Designing a minibinder against PilM

The target is Citrobacter PilM, a type IV pilus biogenesis protein: MKYTPVLILFALFSYAFLFNLNDDINRTGVENITNETMAFNFLSATKAFDDYYSSHPGISGDVTEIVDYQNWLPKNKSVYMVVANGVGYVFSPATEGVYSVLLEKTGGSSFMGFSDSTWIKTPSGKIPKPSFIGSDYIVYMR

The starting design is a 65-residue minibinder: SKEMRQQLIQILIEISKSLLKALETLAKMEEIAGGETKKTIEEILKIISEINEIDLKIIKKLYNQ

In silico complex, binder last:
Amino acid sequence: MKYTPVLILFALFSYAFLFNLNDDINRTGVENITNETMAFNFLSATKAFDDYYSSHPGISGDVTEIVDYQNWLPKNKSVYMVVANGVGYVFSPATEGVYSVLLEKTGGSSFMGFSDSTWIKTPSGKIPKPSFIGSDYIVYMR
Amino acid sequence: SKEMRQQLIQILIEISKSLLKALETLAKMEEIAGGETKKTIEEILKIISEINEIDLKIIKKLYNQ
Repeated sequence: MKYTPVLILFALFSYAFLFNLNDDINRTGVENITNETMAFNFLSATKAFDDYYSSHPGISGDVTEIVDYQNWLPKNKSVYMVVANGVGYVFSPATEGVYSVLLEKTGGSSFMGFSDSTWIKTPSGKIPKPSFIGSDYIVYMR
Repeated sequence: SKEMRQQLIQILIEISKSLLKALETLAKMEEIAGGETKKTIEEILKIISEINEIDLKIIKKLYNQ
């Protein structure tokens, strides 16, 4: 029997390697489903905003507390909605990972951006960040 | 055990992926639906959203132990 010491060491190494891959898969999986859920909730909130703004085209200012969310959407106090200078903004604190998911789901929509200290970065370029939006926000602009 | 916890996390992640797909599909259906069908879809969406929130909370709790 020549399978004993070498095969056993190979099997133990392979098992330990696969175990480490499973831990990395779980970490990535938790991050991915978190980002996917946040992106879905954010997109659902933008839909609620679009419906409201289409019905109230003269509105201006902070409408975060006025817009009726879908009754099935989890309430999230971190999503803000402002209309300024005829532009509707929906924005929420998020990571670049959430922004990447938003781009995947929207096919790289120019209506979606991610803010830094100065700009809202979109697939089509940079836009000056309004003063009411902080850094590290996902931003929907209409 | 640690191994069992990792397996449970993986199962719960797959459940959340399936719930998200259902949420996305049902949300699109809700947009075009009317009347009693729309209300039924909204009730299903609410239940699935609540289950997914609980699932994510459990995943994060298990992962951060």

Two binder helices lie along a mostly helical site. The target offers Y15 and polar N26 at one end, a largely nonpolar stretch of V30, I33, T37 and F40 in the middle, and a loop bearing W72 and P74 at the other end. All structures and outcomes here are computed predictions, untested by experiment. Each mutant makes changes to the reference, the best binder design so far, and is compared with it.

1. Binder E3 hydrogen-bonds to target Y15, and binder L45 rests against target W72. What happens with E3->Q and L45->F? Prediction: The modelled interface deteriorates, so the reference stays. Q3 finds no steady partner. F45 reaches target F40, W72, L73 and P74, but binder A27 loses its contacts and binder S49 its hydrogen bond to the loop. The ring may crowd its neighbours, though the loss at position 3 could also matter.

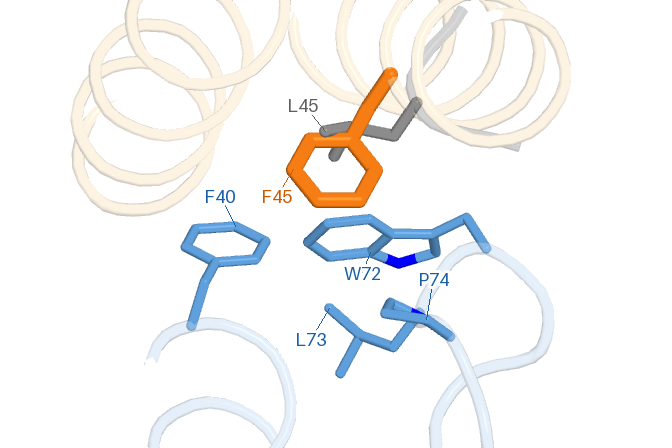
L45->F beside target F40, W72, L73 and P74, with the old side chain gray, the new one orange and target residues blue. Throughout, dashed lines are the polar contacts of just the one model drawn; the discussion ignores those that don't recur across predictions.

2. How does the design respond to L23->Y and L56->M, where the first leucine touches target F40 and the second target I33 and T37? Prediction: The modelled interface deteriorates sharply, and both changes are dropped. Y23 adds a hydrogen bond to target W72, while M56 trades target T37 for T34. Binder K17, L20 and A27 lose contacts along the middle of the site, suggesting that the new shapes disturb a close fit.

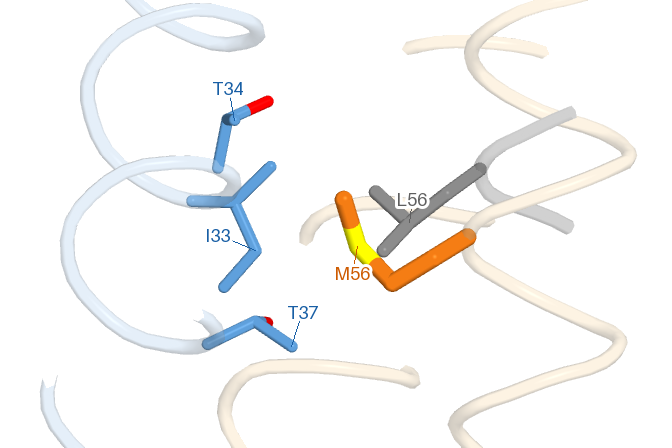
L56->M with target I33, T34 and T37.

3. Binder E31 lies against target K47, and binder L45 against target W72. What follows from E31->Q and L45->Y? Prediction: The reference stands, as the modelled interface deteriorates. Q31 only grazes target K47, Y45 spreads over target F40, W72 and L73, and binder A27 loses target F40. Removing a favorable charge, adding a bulky ring, or both may be responsible.

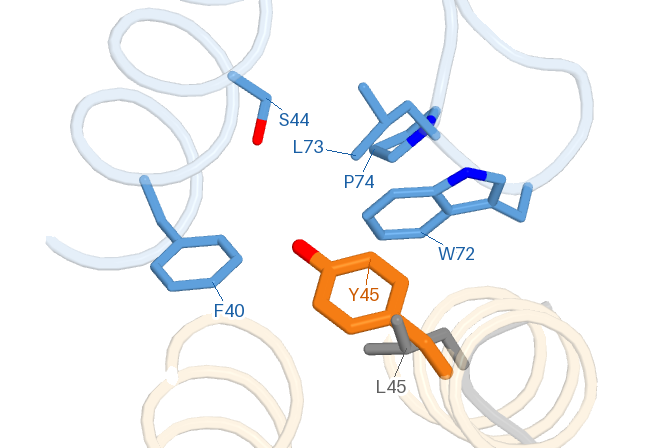
L45->Y among target F40, S44, W72, L73 and P74.

4. What about E3->I and L45->M, replacing the glutamate bonded to target Y15 and the leucine on target W72? Prediction: The modelled interface improves, and this mutant becomes the reference. I3 lies against target Y15, M45 stays on target W72, and binder E30 gains a hydrogen bond to that tryptophan. Nonpolar side chains without rings plausibly suit these aromatic partners, but neither change can be credited alone.

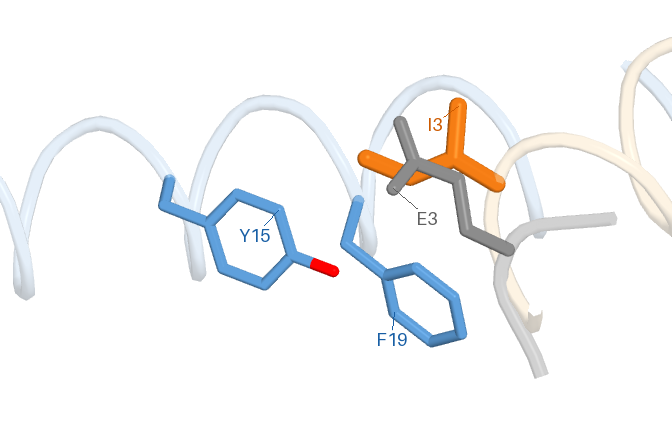
E3->I near target Y15 and F19.

5. Binder I9 and Q10 both touch target N26. What do I9->K and Q10->V do? Prediction: Here the modelled interface deteriorates, and neither change is kept. K9 only brushes target D23 and N26, and V10 scarcely reaches the latter. Looser packing around that asparagine may outweigh new hydrogen bonds from binder Q6 and Y63.

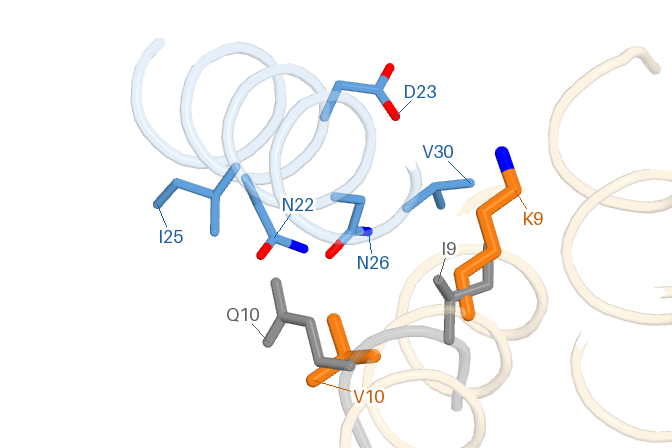
I9->K and Q10->V with target N22, D23, I25, N26 and V30.

6. With binder Q10 on target N26 and binder K60 on target T34, what comes of Q10->R and K60->H? Prediction: The modelled interface improves, and both changes enter the reference. R10 hydrogen-bonds to target N22, while H60 keeps the contact with target T34 and adds a hydrogen bond to it. Either pairing of polar groups could account for the gain.

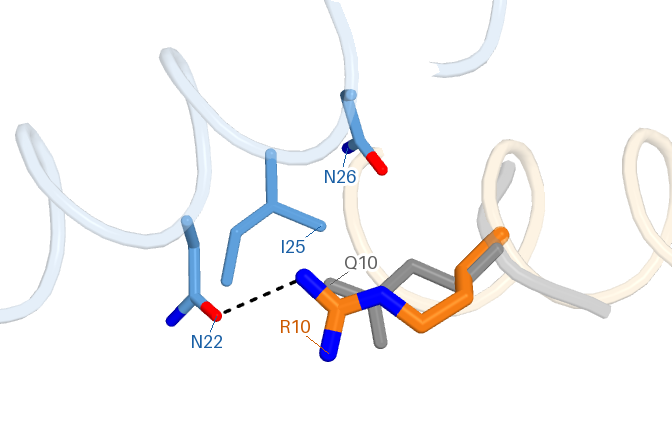
Q10->R beside target N22, I25 and N26.

7. Binder M45 touches target W72, while binder Y63 covers target N26, R27 and V30. How do M45->L and Y63->E fare? Prediction: The mutant is set aside because the modelled interface deteriorates. L45 still meets target W72, but E63 retains only target V30. Losing the broad tyrosine ring is the likelier cause, since glutamate offers much less packing surface.

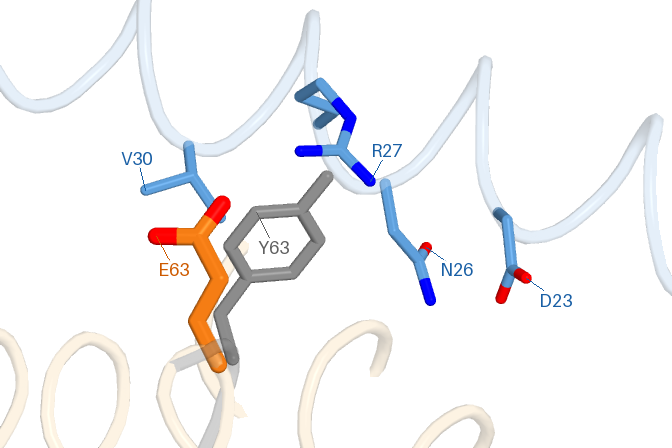
Y63->E with target D23, N26, R27 and V30.

8. What is the effect of R10->I and K46->F, given that the arginine bonds to target N22 and the lysine lies along target W72? Prediction: The modelled interface deteriorates greatly, leaving the reference in place. I10 touches target N26 instead, and F46 stays on target W72. Binder Q6 and E30 also lose hydrogen bonds. A rigid ring may suit position 46 less than flexible lysine, but the contacts do not explain so large a decline.

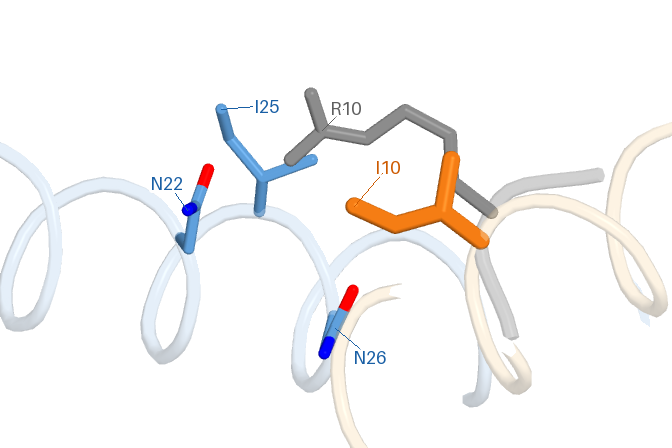
R10->I near target N22, I25 and N26.

9. Binder S16 sits against target I33, and binder E42 against target W72. Where do S16->E and E42->W lead? Prediction: The modelled interface deteriorates, and the pair is discarded. Both new residues keep those partners, but binder L56 loses target I33. A larger, charged residue may fit poorly beside that isoleucine, although the bulk of W42 could contribute.

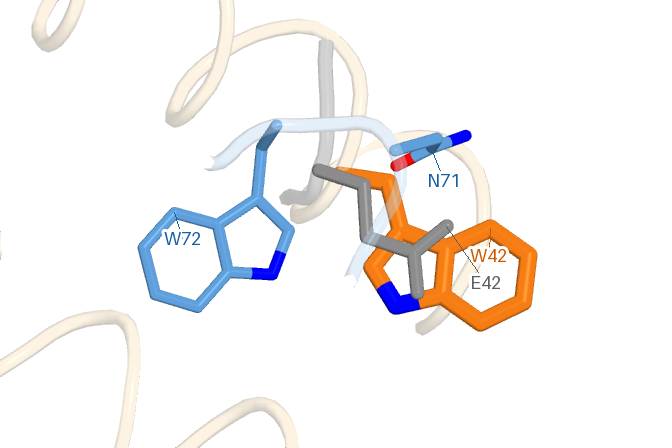
E42->W beside target N71 and W72.

10. Binder S16 touches target I33, while binder S49 bonds to the backbone of target W72 and touches target P74. What results from S16->A and S49->H? Prediction: Together they improve the modelled interface and are carried forward. A16 remains on target I33. H49 gives up the backbone bond, hydrogen-bonds to target N41 and nestles against target W72, L73 and P74. Bridging helix and loop may help, as may placing a small nonpolar residue beside the isoleucine.

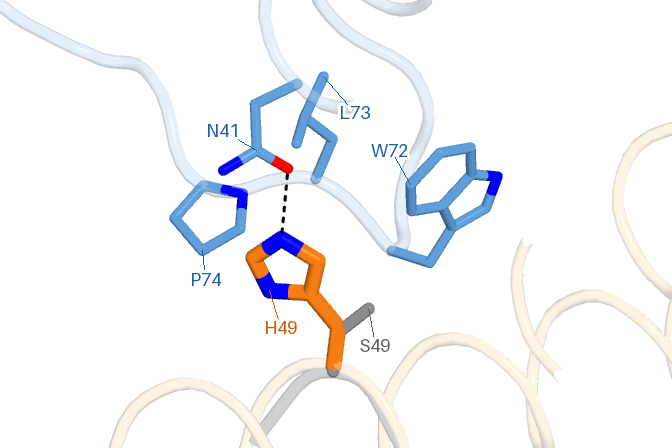
S49->H among target N41, W72, L73 and P74.

11. What if K46->Y replaces the lysine on target W72, and L56->T the leucine on target I33 and T37? Prediction: The modelled interface deteriorates, so neither is adopted. Y46 still touches target W72, whereas T56 has no lasting target contact. Threonine is probably too short to fill the leucine's place, and a ring at position 46 is again a possible liability.

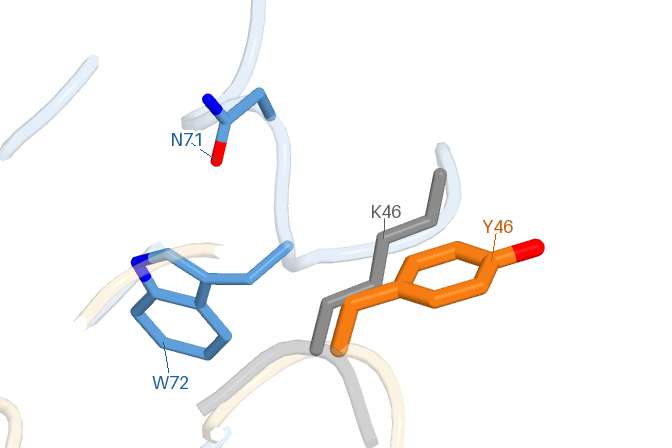
K46->Y with target N71 and W72.

12. Binder A16 touches target I33. Binder E24 rests on target F40 and forms a salt bridge with target K105, close to the like charge of target E36. How do A16->V and E24->N turn out? Prediction: There is a large deterioration in the modelled interface, and the reference holds. V16 keeps target I33 and N24 keeps target F40, but the salt bridge disappears and binder L20 loses target F40. The bridge may be worth more than the repulsion costs, and branched valine may crowd position 16.

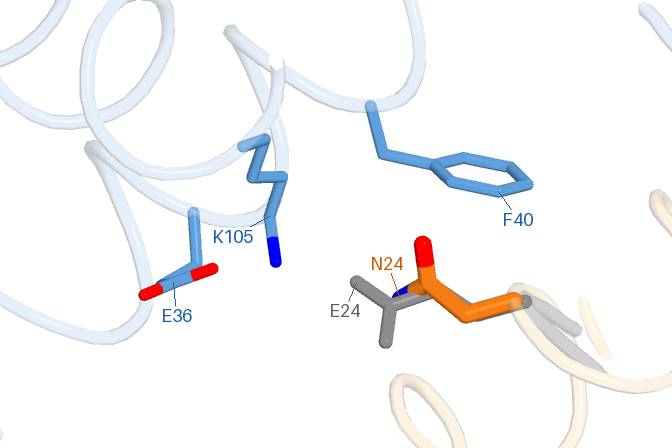
E24->N near target E36, F40 and K105.

13. Binder Q6 touches target F19 and N22 and has a backbone hydrogen bond with target N26, while binder I13 covers target G29 and V30. What do Q6->N and I13->V bring? Prediction: The modelled interface holds about level, and the reference is retained. N6 bonds to target D23 and V13 adds target I33, while binder I3 and I9 lose their contacts. Gains and losses may cancel.

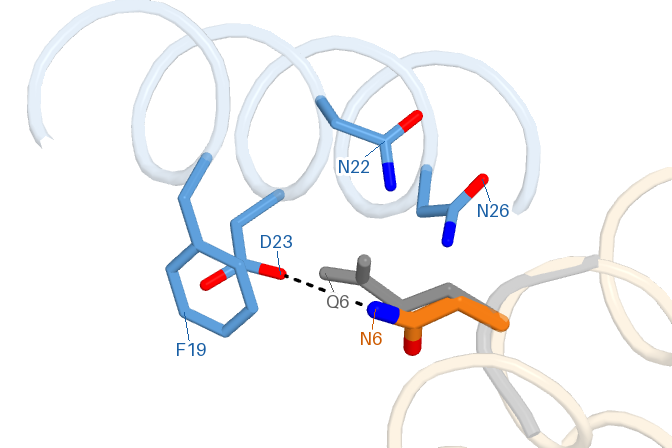
Q6->N with target F19, N22, D23 and N26.

14. Binder E42 hydrogen-bonds to target N71 and touches target W72. What happens when E42->D accompanies Q6->N, which shortens the glutamine beside target F19, N22 and N26? Prediction: The modelled interface fares much the same, and neither change is kept. N6 bonds to target N26, D42 hardly reaches the loop, and binder E30 loses its bond to target W72. These polar links to the loop seem dispensable.

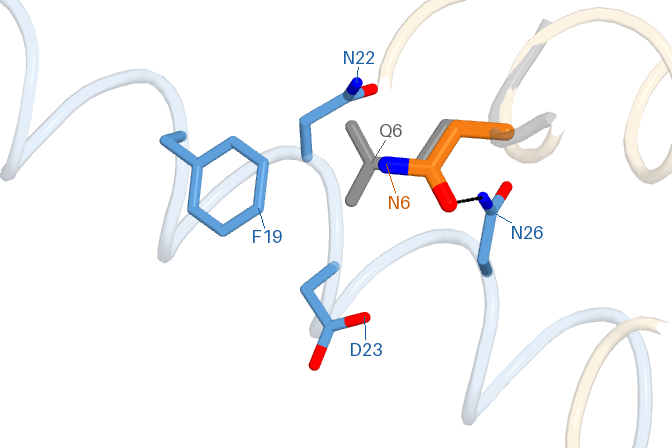
Q6->N beside target F19, N22, D23 and N26.

15. How about E42->D with M45->L, where both old residues touch target W72 and the glutamate also bonds to target N71? Prediction: With the modelled interface roughly steady, the reference stays. D42 only skims the loop, and L45 maintains the contact with target W72. Leucine appears an adequate substitute, which points toward Y63->E as the problem in mutant 7.

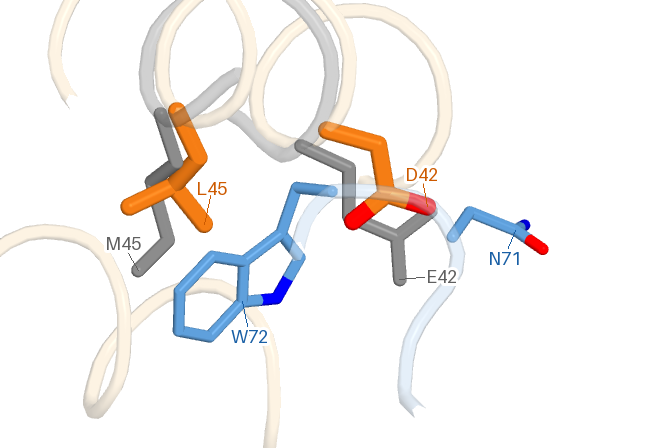
E42->D and M45->L near target N71 and W72.

16. Binder Q6 meets target F19, N22 and N26, and binder R10 bonds to target N22. What follows from Q6->N and R10->P? Prediction: The modelled interface comes out about even, so the reference is unchanged. N6 makes only glancing contacts, P10 rests on target N26, and binder I3 loses target Y15. Proline usually strains a helix, and the contacts do not explain its tolerance here. The arginine's hydrogen bond appears not to be essential.

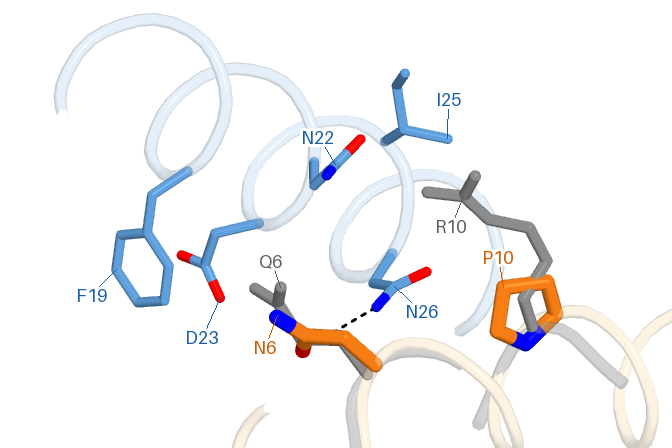
Q6->N and R10->P with target F19, N22, D23, I25 and N26.

The best design overall is mutant 10, carrying E3->I, Q10->R, S16->A, L45->M, S49->H and K60->H. Its interface is confidently predicted and greatly improved over the start.

Its sequence is: SKIMRQQLIRILIEIAKSLLKALETLAKMEEIAGGETKKTIEEIMKIIHEINEIDLKIIHKLYNQ

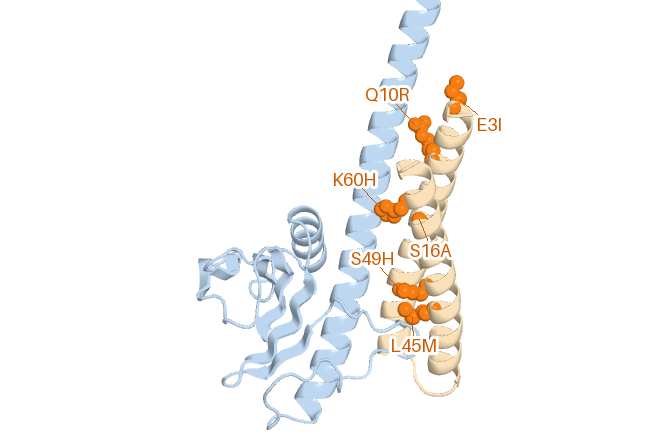
The final complex, with the target pale blue, the binder pale orange and side chains that differ from the start as orange spheres.

Against this target, the predictions favor a closely fitted nonpolar core. Binder I13, I59 and the broad ring of Y63 cover target V30, a small A16 and a full-length L56 meet target I33, and binder L20, L23 and A27 surround target F40. Around that core they favor matched polar groups: binder E24 and E31 opposite target K105 and K47, and binder H49 and H60 bonded to target N41 and T34. Target W72 is best served by methionine or leucine at binder position 45 and lysine at 46. Binder I3, Q6, R10 and E42 supply outer contacts that can be lost at little predicted cost.

The predictions disfavor aromatic rings at binder positions 23, 42, 45 and 46, larger residues at 16, lysine at 9, neutral amides in place of the glutamates at 24 and 31, and giving up the packing of L56 or Y63. Because the changes came in pairs, each of these preferences remains an inference.